The target is a copper amine oxidase N-domain superfamily protein from Coprothermobacter, possibly a single domain of it. All structures and binding outcomes here are computed predictions, and none has been measured.

Target sequence: MPITPAPLSIIELQIGNPVFKLNNQALLLDSPPVIKNDRTLLPIRAVVEAMGGQVNWNAEERRVDIEYRGKTVTLWIGKNTAKVNGKEVMIDPSNPNVVPEIINGRTMLPLRFVAEALGCEVKWDDATKTITILFPSY

Starting design, a 67-residue minibinder: ESEAERQAERGLEQLNREQKASLLRNLRRQLARLGSESEYEGEDPGRRARIRMMIRMLIRMLEAEAQ

Folding the sequences together gives this model.
């Protein structure tokens, strides 16, 4: 008997737009996505939670801990490395200036890095400045 | 009206009726949770209040459109 593949879920985000979509549902980010150092930064909690993941903040280390379906991602404000499942990696090997930042009082994280570390496919549409994240829904 | 509010208003204008209904439901849930939930490091003392005000504004706009 063939195994039915999990249906794909789609998150759509747009630079400058604090409203994003999960499939046909609209949700709000605390701040709109921005481009800095050629990468999209945004408040990641809303996106991760929309996927069914969890986000925790450690104030002493200025650290963000993300968990999703057995995967872990750990990032530190101002640091260009992160941990994925306990292993240190660079957030963007082609651009070491890409770091998590606090912008207007909100922690902003590099979206492509986090999404890909959690096993998602990420697409960019330059004409509309839209990011599409594809992941299996369960 | 701030730049953040204008960005949010433009975002609403791109939604169809079903998507606006979903946003209204999600905003109501988010508003109910803000009183007890901690935020990321870097949030200043007034940011929760500003986010709450923006959510309330968007709810009012969506309710007005639903007539």
């Amino acid at each position: 008997m063939p195994i039915t593949p999990a249906p794909l879920s789609i998150i759509e985000l747009q630079i400058g737009n604090p409203v994003f979509k999960l499939n046909n549902q609209a949700l709000l980010l605390d701040s709109p996505p921005v481009i800095k150092n050629d990468r999209t930064l945004l408040p990641i909690r809303a996106v991760v939670e929309a996927m069914g993941g969890q986000v925790n903040w450690n104030a002493e280390e200025r650290r963000v801990d993300i968990e999703y379906r057995g995967k872990t991602v750990t990032l530190w404000i101002g640091k260009n490395t992160a941990k994925v499942n306990g292993k240190e990696v660079m957030i963007d090997p082609s651009n070491p200036n890409v770091v998590p930042e606090i912008i207007n009082g909100r922690t902003m994280l590099p979206l492509r890095f986090v999404a890909e570390a959690l096993g998602c496919e990420v697409k960019w549409d330059d004409a509309t400045k839209t990011i599409t994240i594809l992941f299996p829904s369960y | 009206e701030s730049e953040a509010e204008r960005q949010a208003e433009r975002g609403l204008e791109q939604l169809n009726r079903e998507q606006k209904a979903s946003l209204l439901r999600n905003l109501r849930r988010q508003l109910a949770r803000l009183g007890s939930e901690s935020e990321y490091e870097g949030e200043d003392p007034g940011r929760r209040a500003r986010i709450r005000m923006m959510i309330r504004m968007l709810i009012r706009m969506l309710e007005a459109e639903a007539q």

The binder's second helix lies along target residues 24 to 28, with its Ser22 and Asn26 hydrogen bonding to the backbone of target Ala26. The following loop reaches target Arg45, Trp57 and Arg106, and the third helix meets target Leu28 and Asp30. Each design is built from, and compared with, the best so far, called the reference. All substitutions are in the binder.

## Design 1

Does Q19E/E39Q/I51L weaken binding?

Prediction: No, it strengthens it, and this design becomes the reference. Binder position 19, in the second helix, trades a hydrogen bond to target Asn24 for a salt bridge to target Lys21. In the loop, Gln39 gives up both a salt bridge to target Arg106 and an unfavorable charge near target Asp30. Leu51 rests against that aspartate as Ile51 did. Better charge matching may explain the gain, but no single substitution can be credited.

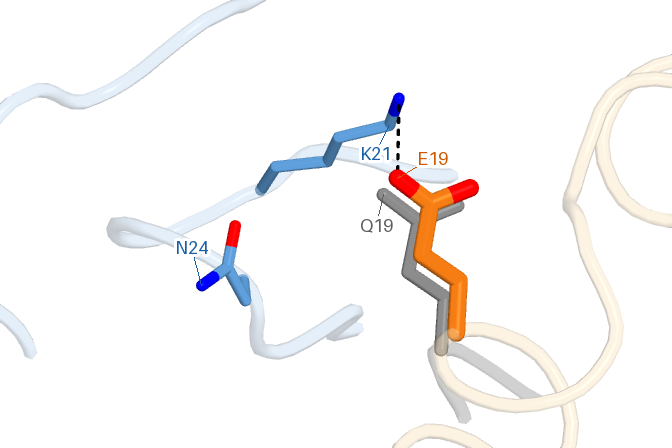
Q19E beside target Lys21 and Asn24, with the old side chain gray, the new one orange and target residues blue. The close-ups each come from a single predicted structure, whose polar contacts are dashed; a bond that most other predictions lack is treated as absent in the text.

## Design 2

Which better describes L23M/Q30G/E41Q: a stronger binder than the reference, or a weaker one?

Prediction: A much weaker one. The binder's Met23 keeps leucine's contacts and adds target Val19, while Gly30 loses a faint contact and may loosen the second helix. Neutral Gln41 lacks glutamate's salt bridge to target Arg45. Their separate effects are unknown.

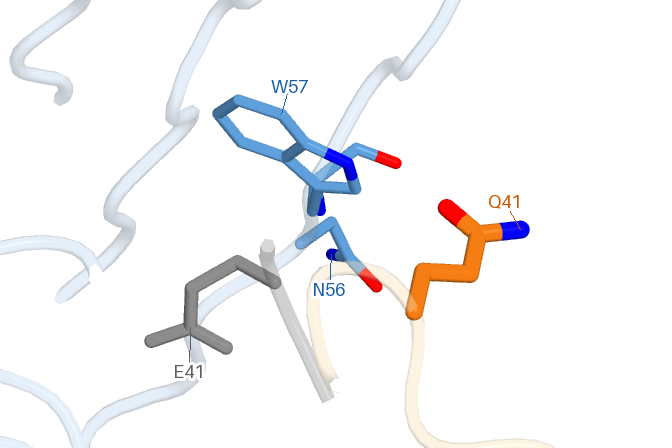
E41Q near target Asn56 and Trp57, with the old binder laid onto the new pose.

## Design 3

Judge E43G: does binding to the target drop?

Prediction: No, it holds about steady, and the reference stays. The binder's loop residue Glu43 only grazes target Gly105 and Arg106, so there is apparently little for glycine to lose.

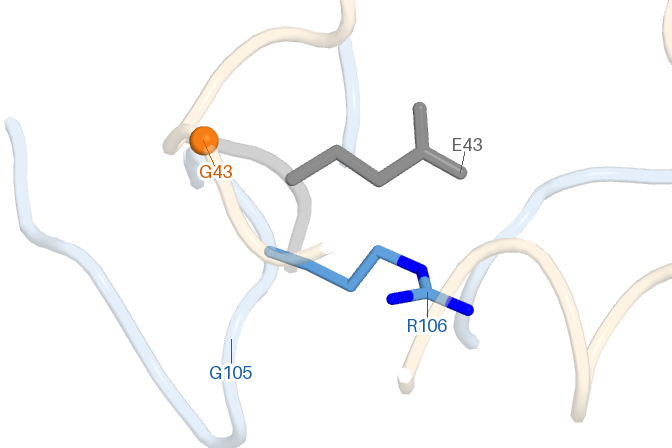
E43G near target Gly105 and Arg106.

## Design 4

Is L58I worse at binding the target than the reference?

Prediction: Yes, it is worse. Both side chains reach target Leu28 from the third helix, but the binder's Tyr40 loses target Arg45 and its Glu41 loses target Trp57. Isoleucine branches closer to the backbone and may seat the helix differently.

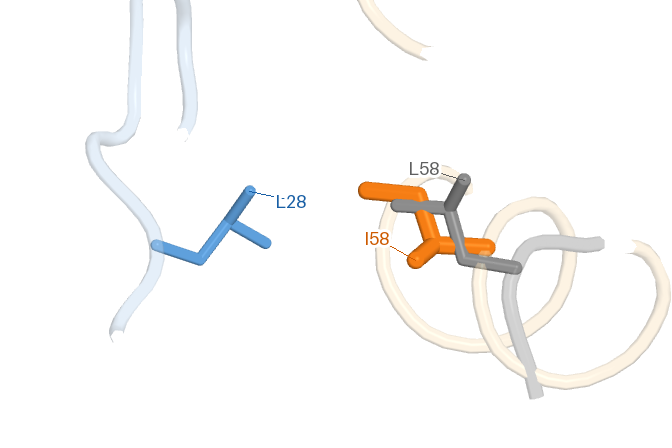
L58I beside target Leu28.

## Design 5

Does S22M hurt binding?

Prediction: Yes, badly. The binder's Met22 still touches target Gln25, but serine's hydrogen bond to the backbone of target Ala26 disappears and the binder shifts. A small hydroxyl seems to suit this close approach between helix and strand.

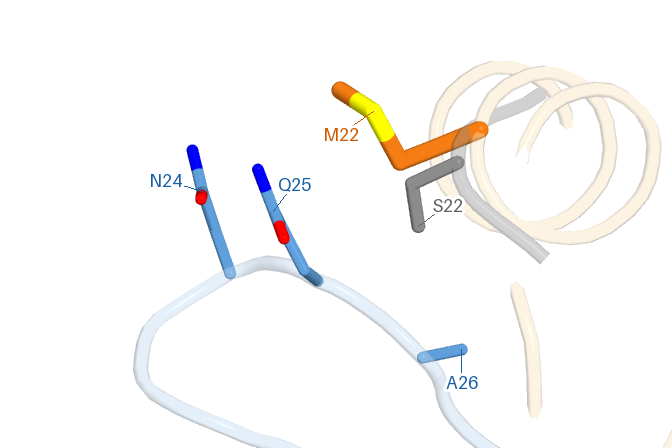
S22M beside target Asn24, Gln25 and Ala26.

## Design 6

Imagine changing the reference only by L23F/Q30M/L51I. How would its affinity compare?

Prediction: Far lower affinity. The binder's Phe23 adds target Val19 to its contacts, Met30 finds no lasting partner, and Ile51 still meets target Asp30. The binder moves, and its Ser22 and Asn26 both lose their hydrogen bonds to target Ala26. The bulky ring may push the helix off the strand, though it is not tested alone.

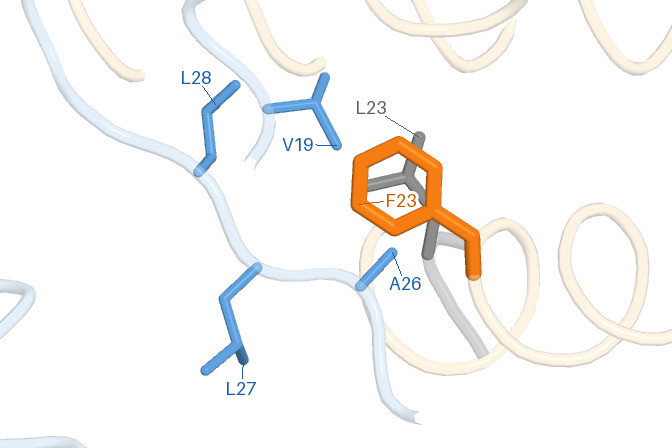
L23F among target Val19, Ala26, Leu27 and Leu28.

## Design 7

Does A8S/E19V/I55V weaken binding?

Prediction: Yes, severely, and no reliable bound arrangement emerges. In the reference, the binder's Ala8 skims target Pro18, Glu19 pairs with target Lys21, and Ile55 lies against target Leu28. Valine removes the charge at 19 and shortens the side chain at 55, so several losses may combine.

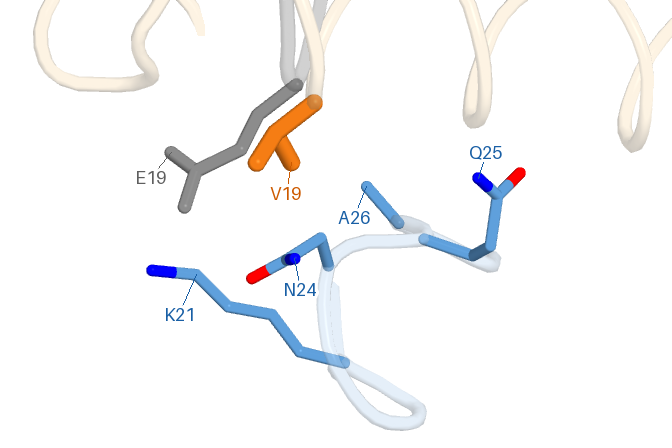
E19V overlaid on the reference pose near target Lys21, Asn24, Gln25 and Ala26.

## Design 8

Is I55R a stronger binder than the reference, or a weaker one?

Prediction: A weaker one. The binder's Ile55 covers target Leu28, whereas Arg55 makes no lasting target contact and the pose changes. A long, charged side chain is probably a poor partner for this nonpolar spot.

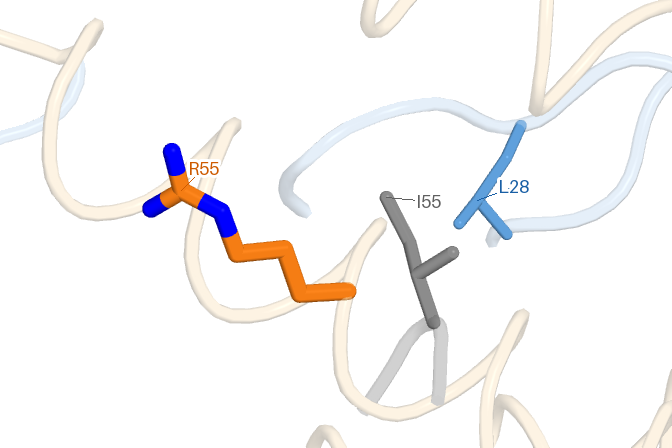
I55R near target Leu28.

## Design 9

Judge L12D/E19N/G42I: does binding drop?

Prediction: Yes, it drops sharply, leaving the binder's placement uncertain. Its Asp12 puts a charge where leucine brushed target Val19, and Asn19 cannot form a salt bridge with target Lys21. Ile42 adds bulk where a loop glycine passed target Trp57 and Gly105. Any of these could contribute.

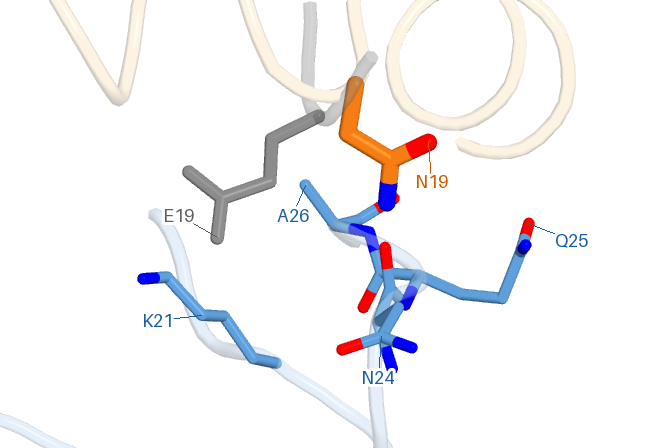
E19N overlaid on the reference pose near target Lys21, Asn24, Gln25 and Ala26.

## Design 10

Is A8L worse at binding than the reference?

Prediction: Yes, it is worse. From the first helix, the binder's Leu8 presses against target Pro18, which alanine hardly reached. The contacts offer no clear reason for the decline, but they show that added packing need not help.

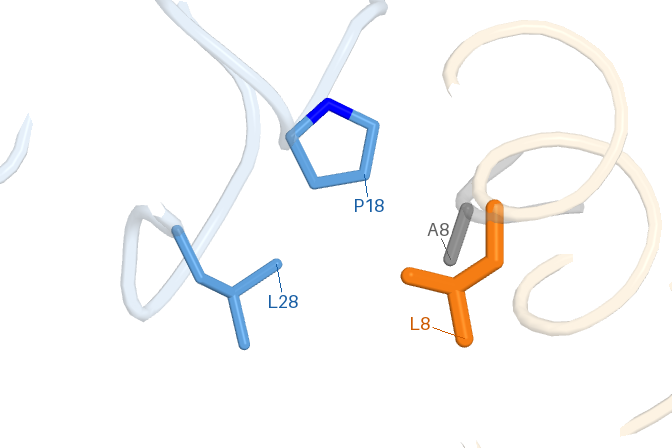
A8L near target Pro18 and Leu28.

## Design 11

Does D44Q hurt binding?

Prediction: No, binding is essentially unchanged, so the reference stays. Like aspartate, the binder's Gln44 sits against target Gly105, and it adds a hydrogen bond between their backbones. This loop contact apparently needs no negative charge.

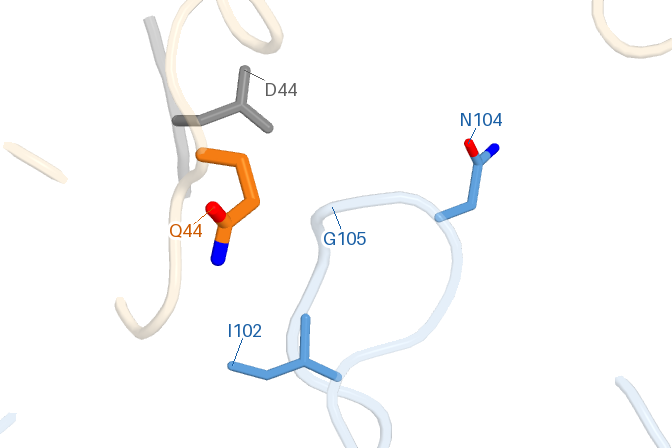
D44Q near target Ile102, Asn104 and Gly105.

## Design 12

Suppose the only change is E19D. How would affinity compare?

Prediction: Much lower affinity than the reference. The binder's Asp19 keeps the salt bridge to target Lys21, yet its Leu15 loses target Ala26 and its loop loses packing against target Arg45 and Trp57. Charge alone is not enough. The shorter side chain may strain the fit, or aspartate may favor the helix less than glutamate does.

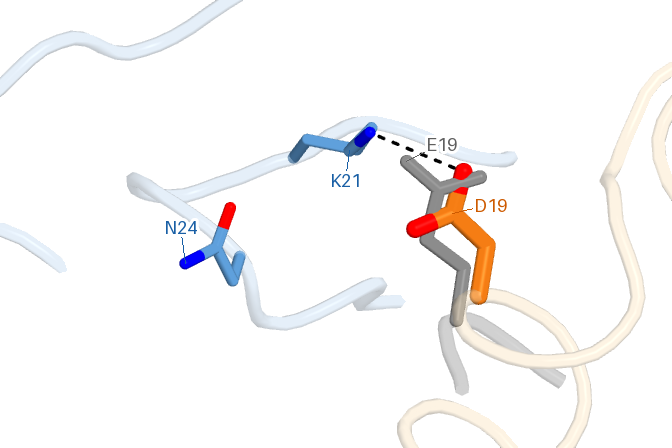
E19D beside target Lys21 and Asn24.

## Design 13

Does A8H/Q14E/L27F weaken binding?

Prediction: Yes, greatly, with no dependable docking position. In the reference, the binder's Ala8 and Gln14 lie at the edge of the interface, near target Pro18 and Asn17 respectively, while its Leu27 meets target Leu28. The two new rings may crowd the surface, and the added charge cannot be judged separately.

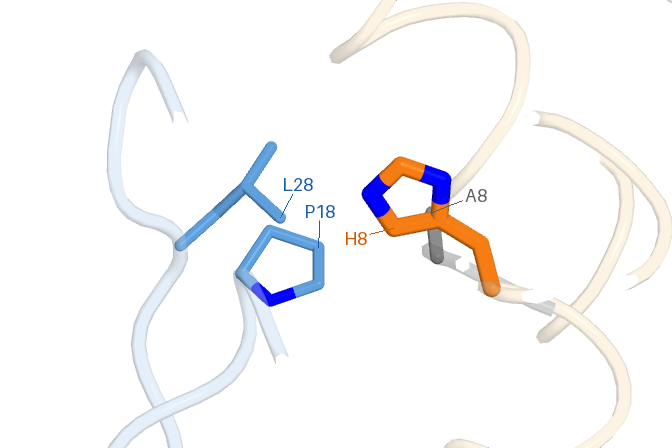
A8H overlaid on the reference pose near target Pro18 and Leu28.

## Design 14

Which better describes L51D: a stronger binder, or a weaker one?

Prediction: Neither; it binds about equally, and the reference stays. The binder's Asp51 replaces packing against target Asp30 with a nearby like charge, normally a liability. A new salt bridge from binder Glu43 to target Arg62 may compensate, or position 51 may simply be tolerant.

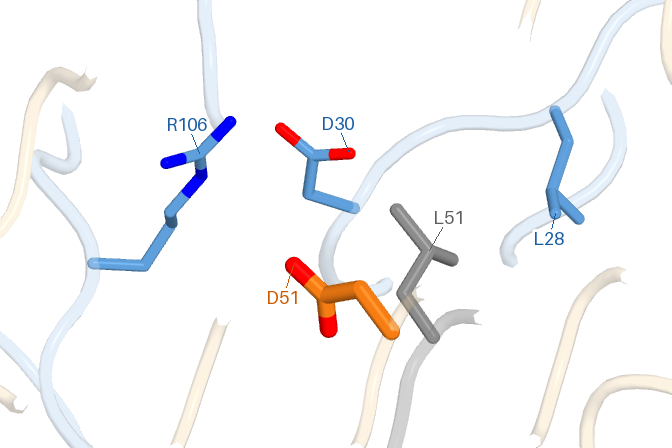
L51D near target Leu28, Asp30 and Arg106.

## Design 15

Judge S22E: does binding drop?

Prediction: Yes, steeply, and no convincing complex forms. Glutamate is larger than the binder's Ser22 and, when charged, cannot donate its hydrogen bond to the backbone of target Ala26. Together with S22M, this suggests a need for small size, a hydroxyl, or both.

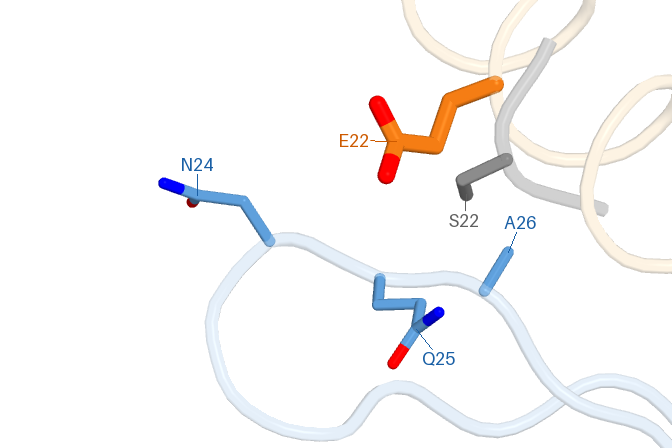
S22E overlaid on the reference pose near target Asn24, Gln25 and Ala26.

## Design 16

Is E43D worse at binding than the reference?

Prediction: No, it is roughly equivalent, and the reference stays. The binder's Asp43 still skims target Gly105 but no longer reaches target Arg106. As with E43G, this side chain seems to matter little.

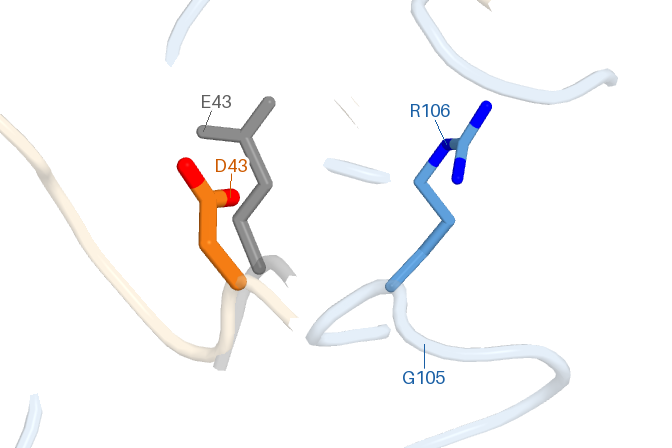
E43D near target Gly105 and Arg106.

## Design 17

Does E41G hurt binding?

Prediction: No, binding is essentially unchanged, and the reference stays. The binder loses its Glu41 salt bridge to target Arg45 and most of that residue's contact with target Trp57 and Thr107. The contacts do not explain why this costs so little. It does suggest that the missing salt bridge alone cannot account for design 2.

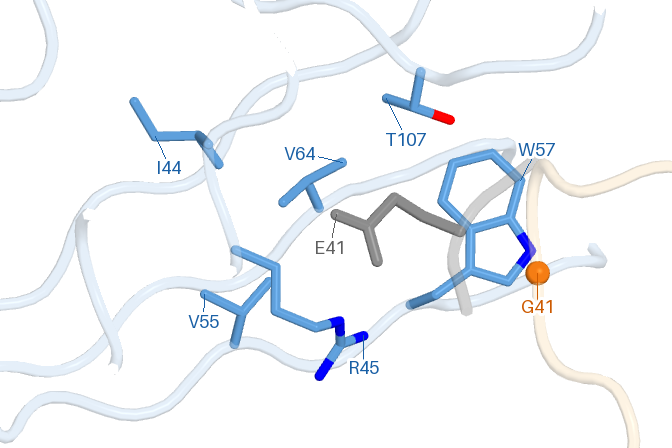
E41G near target Arg45, Val55, Trp57 and Thr107.

## Design 18

Imagine changing the reference only by R47A. How would its affinity compare?

Prediction: Higher affinity, making this the new reference. In the third helix, the binder's Arg47 hydrogen bonds to target Asp30 and Ser31 but sits near the like charge of target Arg106. Ala47 instead nestles against target Gly105 and Arg106, hydrogen bonding to the latter through its backbone. Binder Arg50 also gains a hydrogen bond to the backbone of target Asn104. Relief of repulsion and a closer fit probably outweigh the lost bonds.

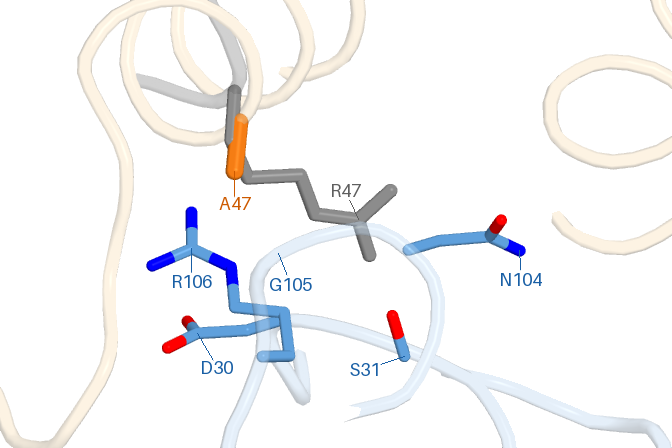
R47A near target Asp30, Ser31, Asn104, Gly105 and Arg106.

## What this target wants

The best design carries Q19E/E39Q/R47A/I51L and is predicted to bind far better than the start, with a confidently modelled interface.

Final sequence: ESEAERQAERGLEQLNREEKASLLRNLRRQLARLGSESQYEGEDPGARARLRMMIRMLIRMLEAEAQ

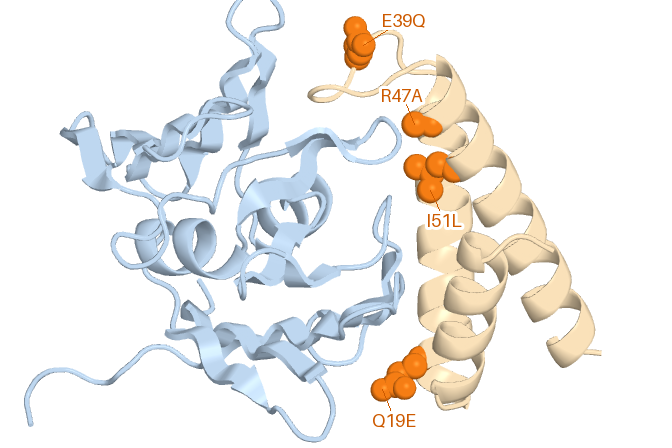
The final complex, with the target pale blue, the binder pale orange and side chains that differ from the start as orange spheres.

The predictions favor a binder whose second helix fits closely along the target strand around Ala26. Binder position 22 prefers serine, which bonds to that backbone alongside Asn26, and position 19 prefers glutamate over aspartate opposite target Lys21.

Nonpolar binder residues complete this surface: Leu15 and Leu23 meet target Ala26, while Leu27, Ile55 and Leu58 gather around target Leu28. The evidence is most direct for keeping Ile55 and Leu58, since positions 23 and 27 change only in combinations and 15 is untested. Near target Arg106, alanine is favored over arginine at binder position 47.

Binder positions 41, 43, 44 and 51 tolerate the single substitutions tried. The predictions argue against large side chains at binder positions 8 and 22, a positive charge at 47 or 55, and assuming that swaps as mild as E19D or L58I are harmless.